# Mutating a minibinder against a DUF3299 domain-containing protein

Our target is a DUF3299 domain-containing protein from a Betaproteobacteria bacterium: MRRGLLALSLLPTAIALLKSPSALSQSQSKVRDLSWDDLIPADWKPEKLLEGMNFALLQDGDPRANEAMAKLRELWDKAPAVNSLHGQHIRLPGFVAPLERSAKGISEFLLVPYFGACIHSPPPPANQIVHVISTEPISEKTAQAAVWVSGRLDVVRFESALGVSGYRMPQSKVQVYQGKKN

We start from this 69-residue minibinder: NEEREIFIEELSDGSTGIIEKKDGIYDFYVLQLNGKLVKLNIQLQSDIFSDEEAIRMLKRNVPIILLFQ

Structure prediction before any mutation:
Amino acid sequence: MRRGLLALSLLPTAIALLKSPSALSQSQSKVRDLSWDDLIPADWKPEKLLEGMNFALLQDGDPRANEAMAKLRELWDKAPAVNSLHGQHIRLPGFVAPLERSAKGISEFLLVPYFGACIHSPPPPANQIVHVISTEPISEKTAQAAVWVSGRLDVVRFESALGVSGYRMPQSKVQVYQGKKN
Amino acid sequence: NEEREIFIEELSDGSTGIIEKKDGIYDFYVLQLNGKLVKLNIQLQSDIFSDEEAIRMLKRNVPIILLFQ
Repeated sequence: MRRGLLALSLLPTAIALLKSPSALSQSQSKVRDLSWDDLIPADWKPEKLLEGMNFALLQDGDPRANEAMAKLRELWDKAPAVNSLHGQHIRLPGFVAPLERSAKGISEFLLVPYFGACIHSPPPPANQIVHVISTEPISEKTAQAAVWVSGRLDVVRFESALGVSGYRMPQSKVQVYQGKKN
Repeated sequence: NEEREIFIEELSDGSTGIIEKKDGIYDFYVLQLNGKLVKLNIQLQSDIFSDEEAIRMLKRNVPIILLFQ
């Protein structure tokens, strides 16, 4: 019974706000610039299926044109992806085909290799279409320009009214394309 | 001073693909076997595509573009 006196020496507590080094945790890993050809498997050779087609005859209302178009559409929509690209952080330049619009702008679109694809001309092969979900909505002005899309690339097949994509870039950053220097 | 490059390519049906590169843009034409010259309804930007990539894109996509155009 009684007494161990704990001499608690009160050290003056200088509360140093230790800033977390989390500001130093951002990955400086190099973003890989891809071309549209990098998205095509080396062993995918659809031109073999095009051999023997006479393109002029197919335009003359020949009933075989309908069969050829259905075959080509199936081939294009089933175009294989490069599986080894899955999960890589990349940057890809292209054009916007909007899937949805809101008062804030466009947050979901297809990225395509040329202007007007999926809008004014038929969809390219599925391995030449990227389904993009951007972190920030883009304006209509930006959607009418070429853009860089940066982020993680996933191998994911997605069917939409505008076309079939073989890739997805979720949570992507979008910038207007001003040349390879930006 | 006008700078223009022309590329001539044989297409898979033996027709002739013509690529005009001017002012940072690729334009595409097909001289069909019946002698008809058709302009394809696409353009590429030469900042984004190399000459080789533009040639491959032409050869890959001609049938779909022609059939829907």

The site has three parts. The binder's helix lies along an oily stretch of the target that includes Leu50, Phe55, Met69 and Trp76. A binder loop rests on the target's Phe95, Tyr114 and Tyr177. Finally, the target's acidic Asp37 pairs with the binder's Arg56 and Arg60.

Every structure and outcome here comes from computation, not experiment. Each candidate carries several binder mutations and is compared with the current lead, initially the starting design.

## Leucine 33 to lysine, proline 63 to alanine, leucine 66 to alanine

Leu33 grazes the target's Asn54, Pro63 touches its Leu50 and Phe55, and Leu66 its Phe55 and Gln59. Edited this way, the binder is predicted to bind less strongly. Ala63 keeps only Phe55, while Lys33 and Ala66 find no stable partner. The smaller helix side chains probably leave oily surface uncovered.

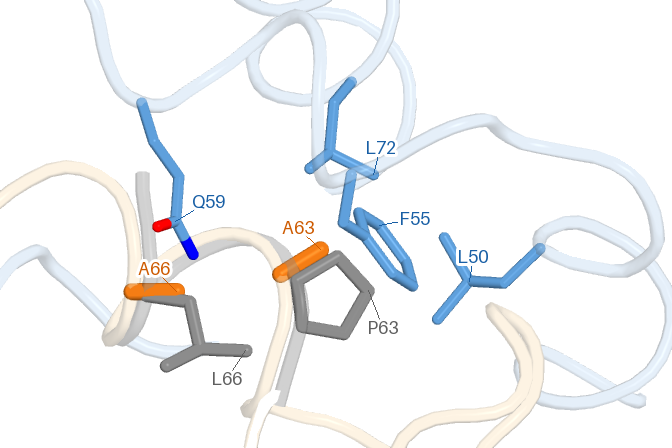
Proline 63 and leucine 66 to alanine near target Leu50 and Phe55, with old side chains gray, new ones orange and target residues blue. The close-ups each come from a single predicted structure, whose polar contacts are dashed; the discussion ignores those that don't recur across predictions.

## Isoleucine 42 to valine, aspartate 47 to tyrosine, isoleucine 64 to serine

Ile42 touches the target's Tyr114, Asp47 hydrogen-bonds through its backbone to target Tyr177, and Ile64 meets target Trp76 and Pro122. This variant is a weaker predicted binder than the current lead. The loop contacts survive, but Ser64 loses Trp76, plausibly because a small polar group covers an aromatic ring poorly.

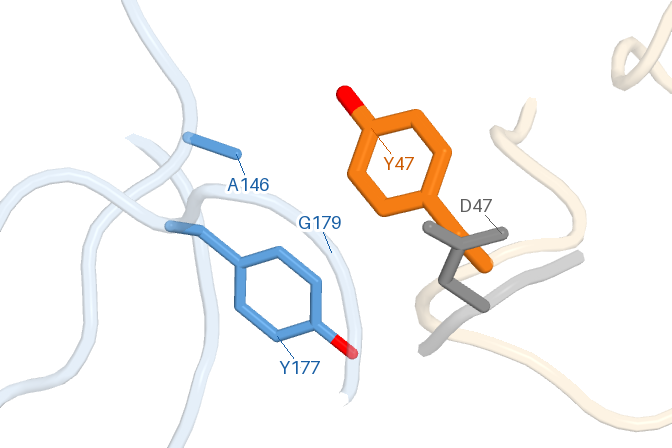
Aspartate 47 to tyrosine beside target Tyr177.

## Leucine 33 to valine, isoleucine 42 to alanine, arginine 60 to glutamine

Leu33 skims target Asn54, Ile42 rests on target Tyr114, and Arg60 forms a salt bridge with target Asp37. Should we make these mutations, predicted recognition deteriorates sharply. No reliable binding arrangement emerges. Neutral glutamine cannot form that bridge, which is one possible cause.

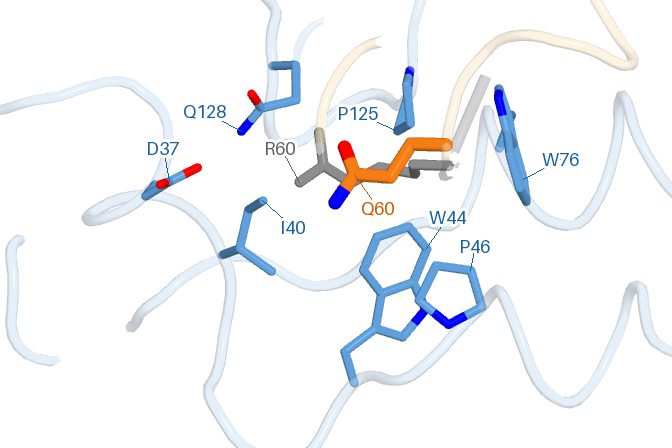
Arginine 60 to glutamine near target Asp37 and Ile40.

## Serine 12 to alanine, glutamate 53 to methionine, proline 63 to arginine

Ser12 brushes the target around Leu50, Glu53 hydrogen-bonds to its Ser35, and Pro63 sits on its Leu50 and Phe55. Here the computed consequence is much worse binding. The model cannot place the binder confidently, perhaps because charged Arg63 suits those oily partners poorly.

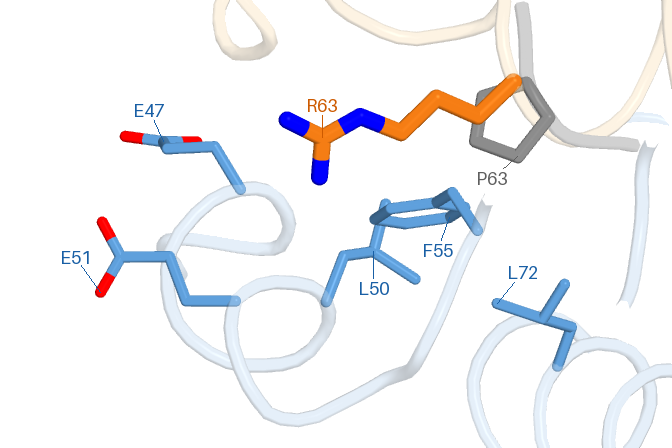
Proline 63 to arginine near target Leu50 and Phe55.

## Glutamine 45 to arginine, proline 63 to leucine, phenylalanine 68 to methionine

Gln45 touches the target's Phe95, Pro63 its Leu50 and Phe55, and Phe68 its Met69 and Pro122. Predicted affinity improves greatly, and this becomes the current lead.

Arg45 and Leu63 keep the same partners. Met68 gives up Met69 but reaches the target's Leu72, Arg73 and Trp76, while binder Ser12 gains a hydrogen bond to the backbone of target Glu47. Flexible methionine may fit better than a rigid ring, and replacing proline may steady the helix, though we cannot divide the credit.

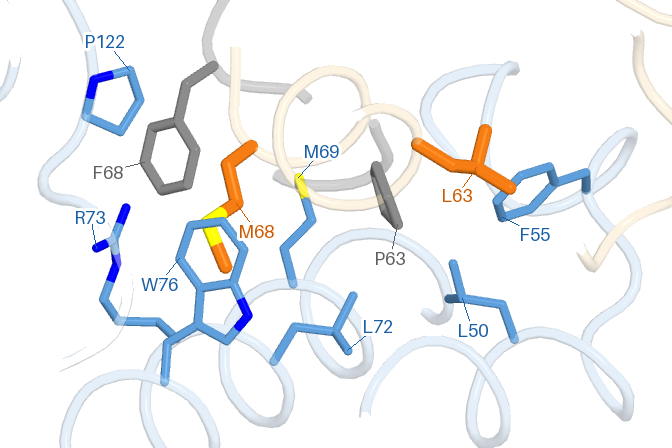
Phenylalanine 68 to methionine and proline 63 to leucine, with target Leu50, Phe55, Leu72 and Trp76.

## Aspartate 13 to glutamate, leucine 44 to proline, glutamate 53 to histidine

Asp13 touches the target's Phe55, Leu44 its Tyr114, and Glu53 lies near its like-charged Asp37. These mutations render the modelled binder far less potent. His53 contacts target Trp36 and Asp37, but Pro44 nearly loses Tyr114, and binder Arg60 switches its salt bridge to target Glu47. Those disruptions may outweigh any relief of repulsion.

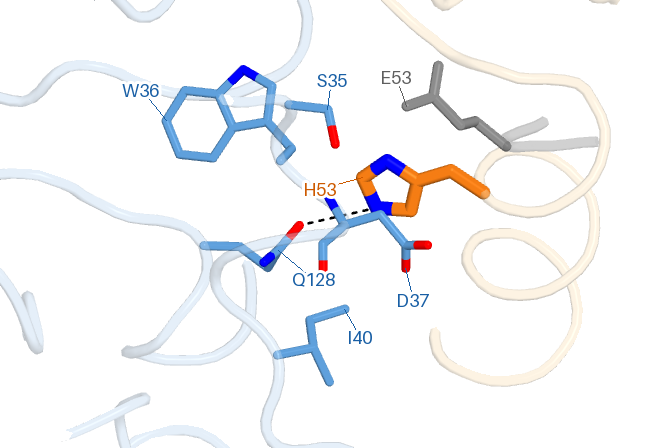
Glutamate 53 to histidine near target Ser35, Trp36 and Asp37.

## Isoleucine 42, aspartate 47 and isoleucine 48, each to leucine

Ile42 meets the target's Tyr114, Asp47 bonds to its Tyr177, and Ile48 nestles among its Pro93, Phe95 and Tyr177. With these leucines, we expect far weaker binding. All those partners remain, although binder Met57 leaves Tyr114. The contacts hardly explain so large a drop.

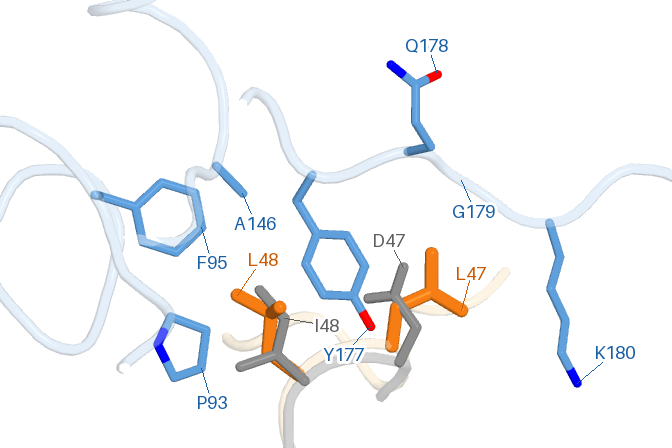
Isoleucine 48 and aspartate 47 to leucine beside target Pro93, Phe95 and Tyr177.

## Serine 12 to tyrosine, arginine 56 to serine, arginine 60 to tyrosine

Ser12 bonds to the backbone of target Glu47, and both arginines pair with target Asp37. This candidate is a much weaker predicted binder, with no dependable docked structure. Removing both positive charges facing Asp37 is a likely contributor.

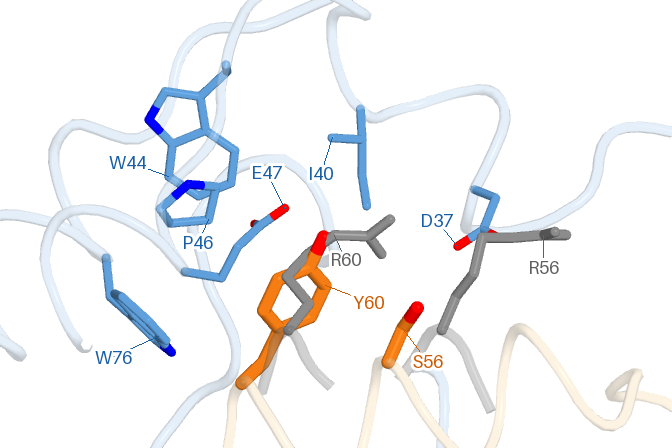
Arginine 60 to tyrosine and arginine 56 to serine near target Asp37.

## Arginine 45 to valine, arginine 60 to aspartate, leucine 67 to glycine

Arg45 touches the target's Phe95, Arg60 its Asp37, and Leu67 its Phe55 and Met69. Should these change together, modelled recognition falls steeply, and the binder's placement becomes uncertain. Asp60 would set one negative charge against another, and glycine may loosen the helix.

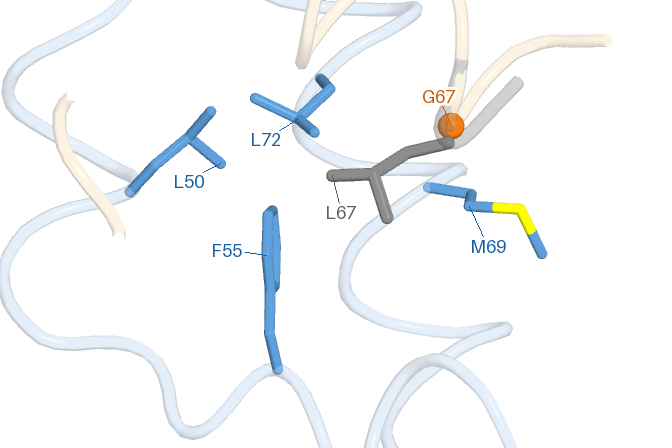
Leucine 67 to glycine, overlaid on the earlier design's pose, near target Phe55 and Met69.

## Aspartate 13 to glutamate, lysine 59 to methionine, leucine 67 to isoleucine

Asp13 touches target Phe55, Lys59 grazes target Glu47, and Leu67 meets target Phe55 and Met69. The prediction for this trio is much worse binding. Ile67 trades Phe55 for target Leu58, Glu13 scarcely reaches Phe55, and binder Ser12 loses its hydrogen bond. Thinner coverage of Phe55 may contribute.

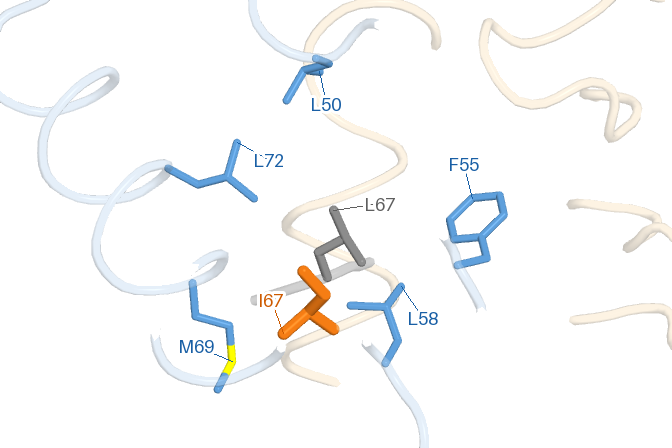
Leucine 67 to isoleucine among target Phe55, Leu58 and Met69.

## Aspartate 47 to alanine, arginine 56 to lysine, leucine 67 to valine

Asp47 bonds to the target's Tyr177, Arg56 pairs with its Asp37, and Leu67 touches its Phe55 and Met69. Computed affinity drops heavily. All those contacts persist, but binder Ser12 loses target Glu47, and binder Asn61 loses target Trp76. Valine, like isoleucine, branches next to the backbone, which may suit this helix position poorly.

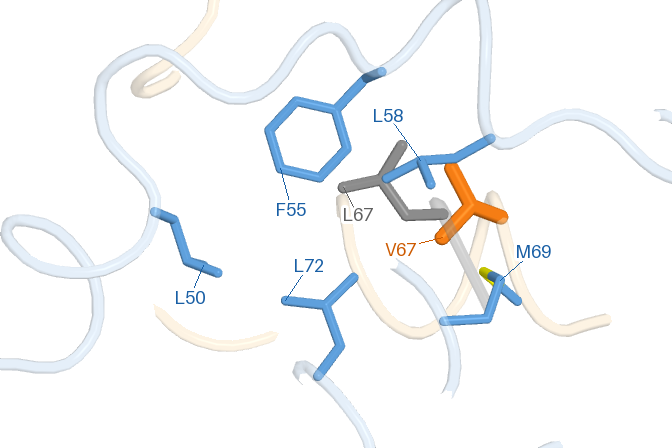
Leucine 67 to valine among target Phe55, Leu58 and Met69.

## Lysine 22 to leucine, methionine 57 to phenylalanine, leucine 67 to alanine

Lys22 has no stable target partner, Met57 touches target Tyr114, and Leu67 meets target Phe55 and Met69. These mutations render the binder more potent in the model, so we carry them forward as the current lead.

Leu22 stays clear of the target, Phe57 rests on Tyr114, and Ala67 keeps only Phe55. Binder Ser12 also reaches target Leu50. Ring-to-ring packing may help, as may a compact, helix-friendly alanine.

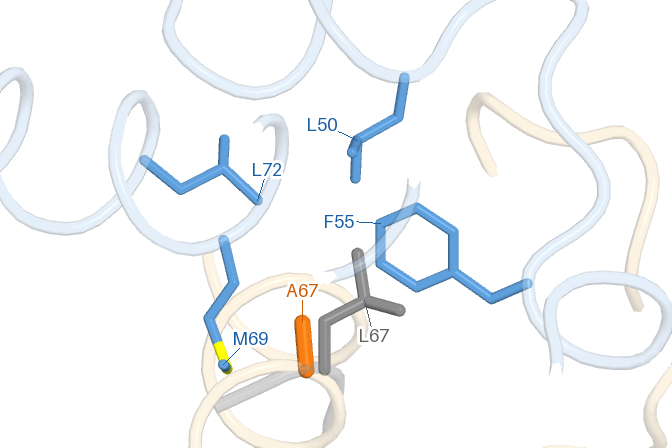
Leucine 67 to alanine near target Phe55 and Met69.

## Leucine 44 to tyrosine, isoleucine 48 to phenylalanine, lysine 59 to methionine

Leu44 touches the target's Tyr114, Ile48 its Pro93, Phe95 and Tyr177, and Lys59 skims its Glu47. So edited, the binder is expected to bind far less strongly. Tyr44 keeps Tyr114, and Phe48 even adds target Gly94 and Ala146. More contact need not mean better fit, and the rings may crowd the loop.

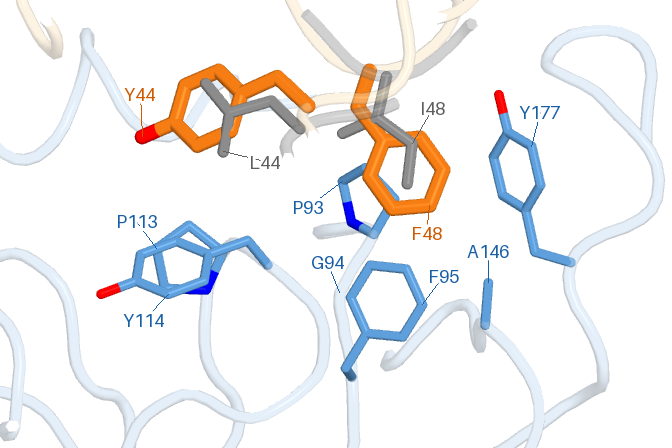
Isoleucine 48 to phenylalanine and leucine 44 to tyrosine near target Phe95, Tyr114 and Tyr177.

## Leucine 63 to valine, isoleucine 65 to leucine, alanine 67 to arginine

Leu63 touches the target's Leu50, Ile65 its Trp76, and Ala67 its Phe55. This variant is a weaker predicted binder than the current lead. Val63 gains partners and Arg67 hydrogen-bonds to target Asn66, but Leu65 loses Trp76, and binder Met68 loses target Leu72. The helix may be sitting less favorably.

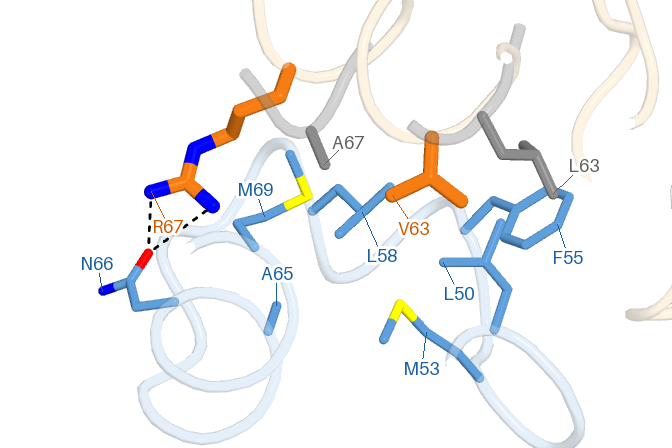
Leucine 63 to valine and alanine 67 to arginine near target Leu50, Phe55 and Asn66.

## Isoleucine 42 to phenylalanine, glutamate 53 to serine, alanine 67 to leucine

Ile42 touches the target's Tyr114, Glu53 bonds to its Ser35, and Ala67 meets its Phe55. Should we make these swaps, predicted recognition declines. Phe42 keeps Tyr114, Ser53 loses the bond, and Leu67 meets target Leu58 and Met69. Binder Ile65 and Met68 shed contacts, suggesting that bulk at 67 displaces the helix end.

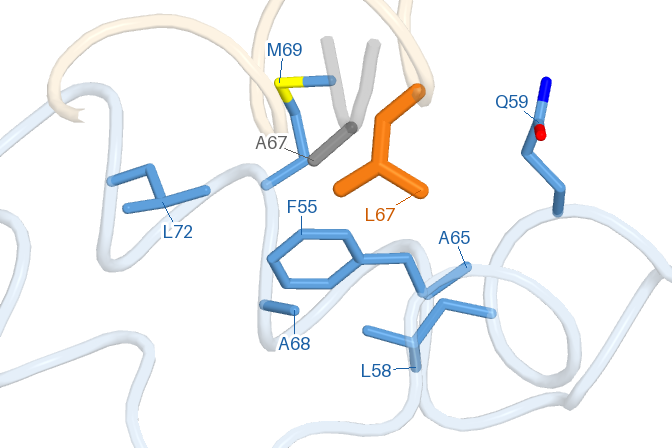
Alanine 67 to leucine near target Phe55, Leu58 and Met69.

## Leucine 44 to phenylalanine, arginine 56 to lysine, arginine 60 to leucine

Leu44 touches target Tyr114, and both arginines pair with target Asp37. This time, computed binding worsens greatly. Phe44 and Lys56 keep their partners, but Leu60 loses the salt bridge and target Ile40. Lysine at 56 apparently cannot make up for that.

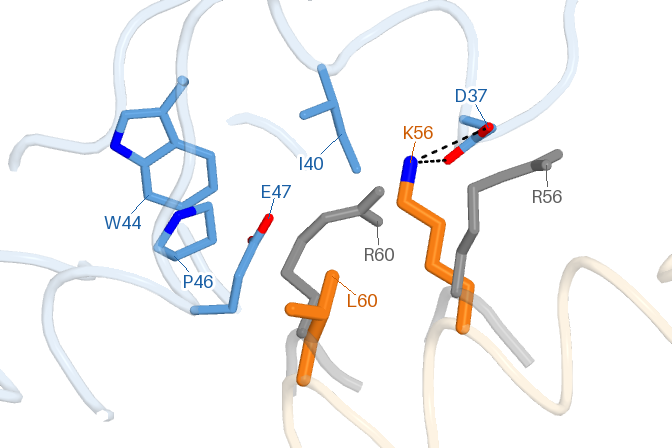
Arginine 60 to leucine and arginine 56 to lysine near target Asp37 and Ile40.

## Serine 12 to glutamate, isoleucine 42 to glutamine, aspartate 47 to serine

Ser12 bonds to the backbone of target Glu47, Ile42 touches target Tyr114, and Asp47 bonds to target Tyr177. Predicted affinity is far lower. Gln42 and Ser47 keep their partners, but Glu12 loses the hydrogen bond and approaches target Glu51, where like charges probably repel.

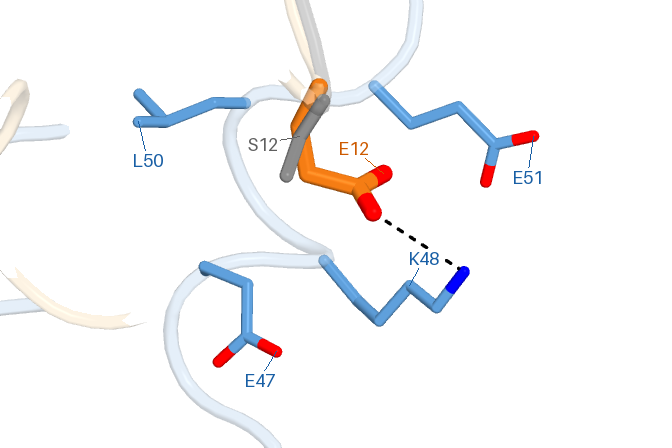
Serine 12 to glutamate near target Glu47 and Glu51.

## What this target wants

The best design, predicted with a confident interface to bind far better than the start, is: NEEREIFIEELSDGSTGIIEKLDGIYDFYVLQLNGKLVKLNIQLRSDIFSDEEAIRFLKRNVLIILAMQ

It combines glutamine 45 to arginine, proline 63 to leucine and phenylalanine 68 to methionine with lysine 22 to leucine, methionine 57 to phenylalanine and leucine 67 to alanine.

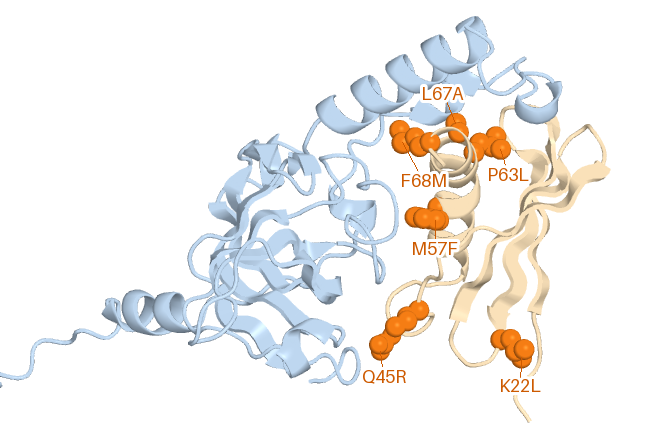
The final complex, with the target pale blue, the binder pale orange and side chains that differ from the start as orange spheres.

No mutation is tested alone, so each preference is an inference. Along the binder's helix, the predictions favor nonpolar side chains of the right size: Phe57 on target Tyr114, Leu63 on target Leu50, Ile64, Ile65 and Met68 around target Trp76, and small Ala67 on target Phe55. They favor Arg56 and Arg60 facing target Asp37, and every candidate replacing Arg60 fares far worse.

In the binder's loops, they favor Ser12 bonding to the backbone of target Glu47, Ile42 and Leu44 on target Tyr114, and Ile48 among target Pro93, Phe95 and Tyr177. Asp47 bonds to Tyr177 through its backbone, yet no candidate replacing it comes out ahead.

They argue against negative charge at binder positions 12 and 60, rings at 44 and 48, and glycine or anything larger than alanine at 67.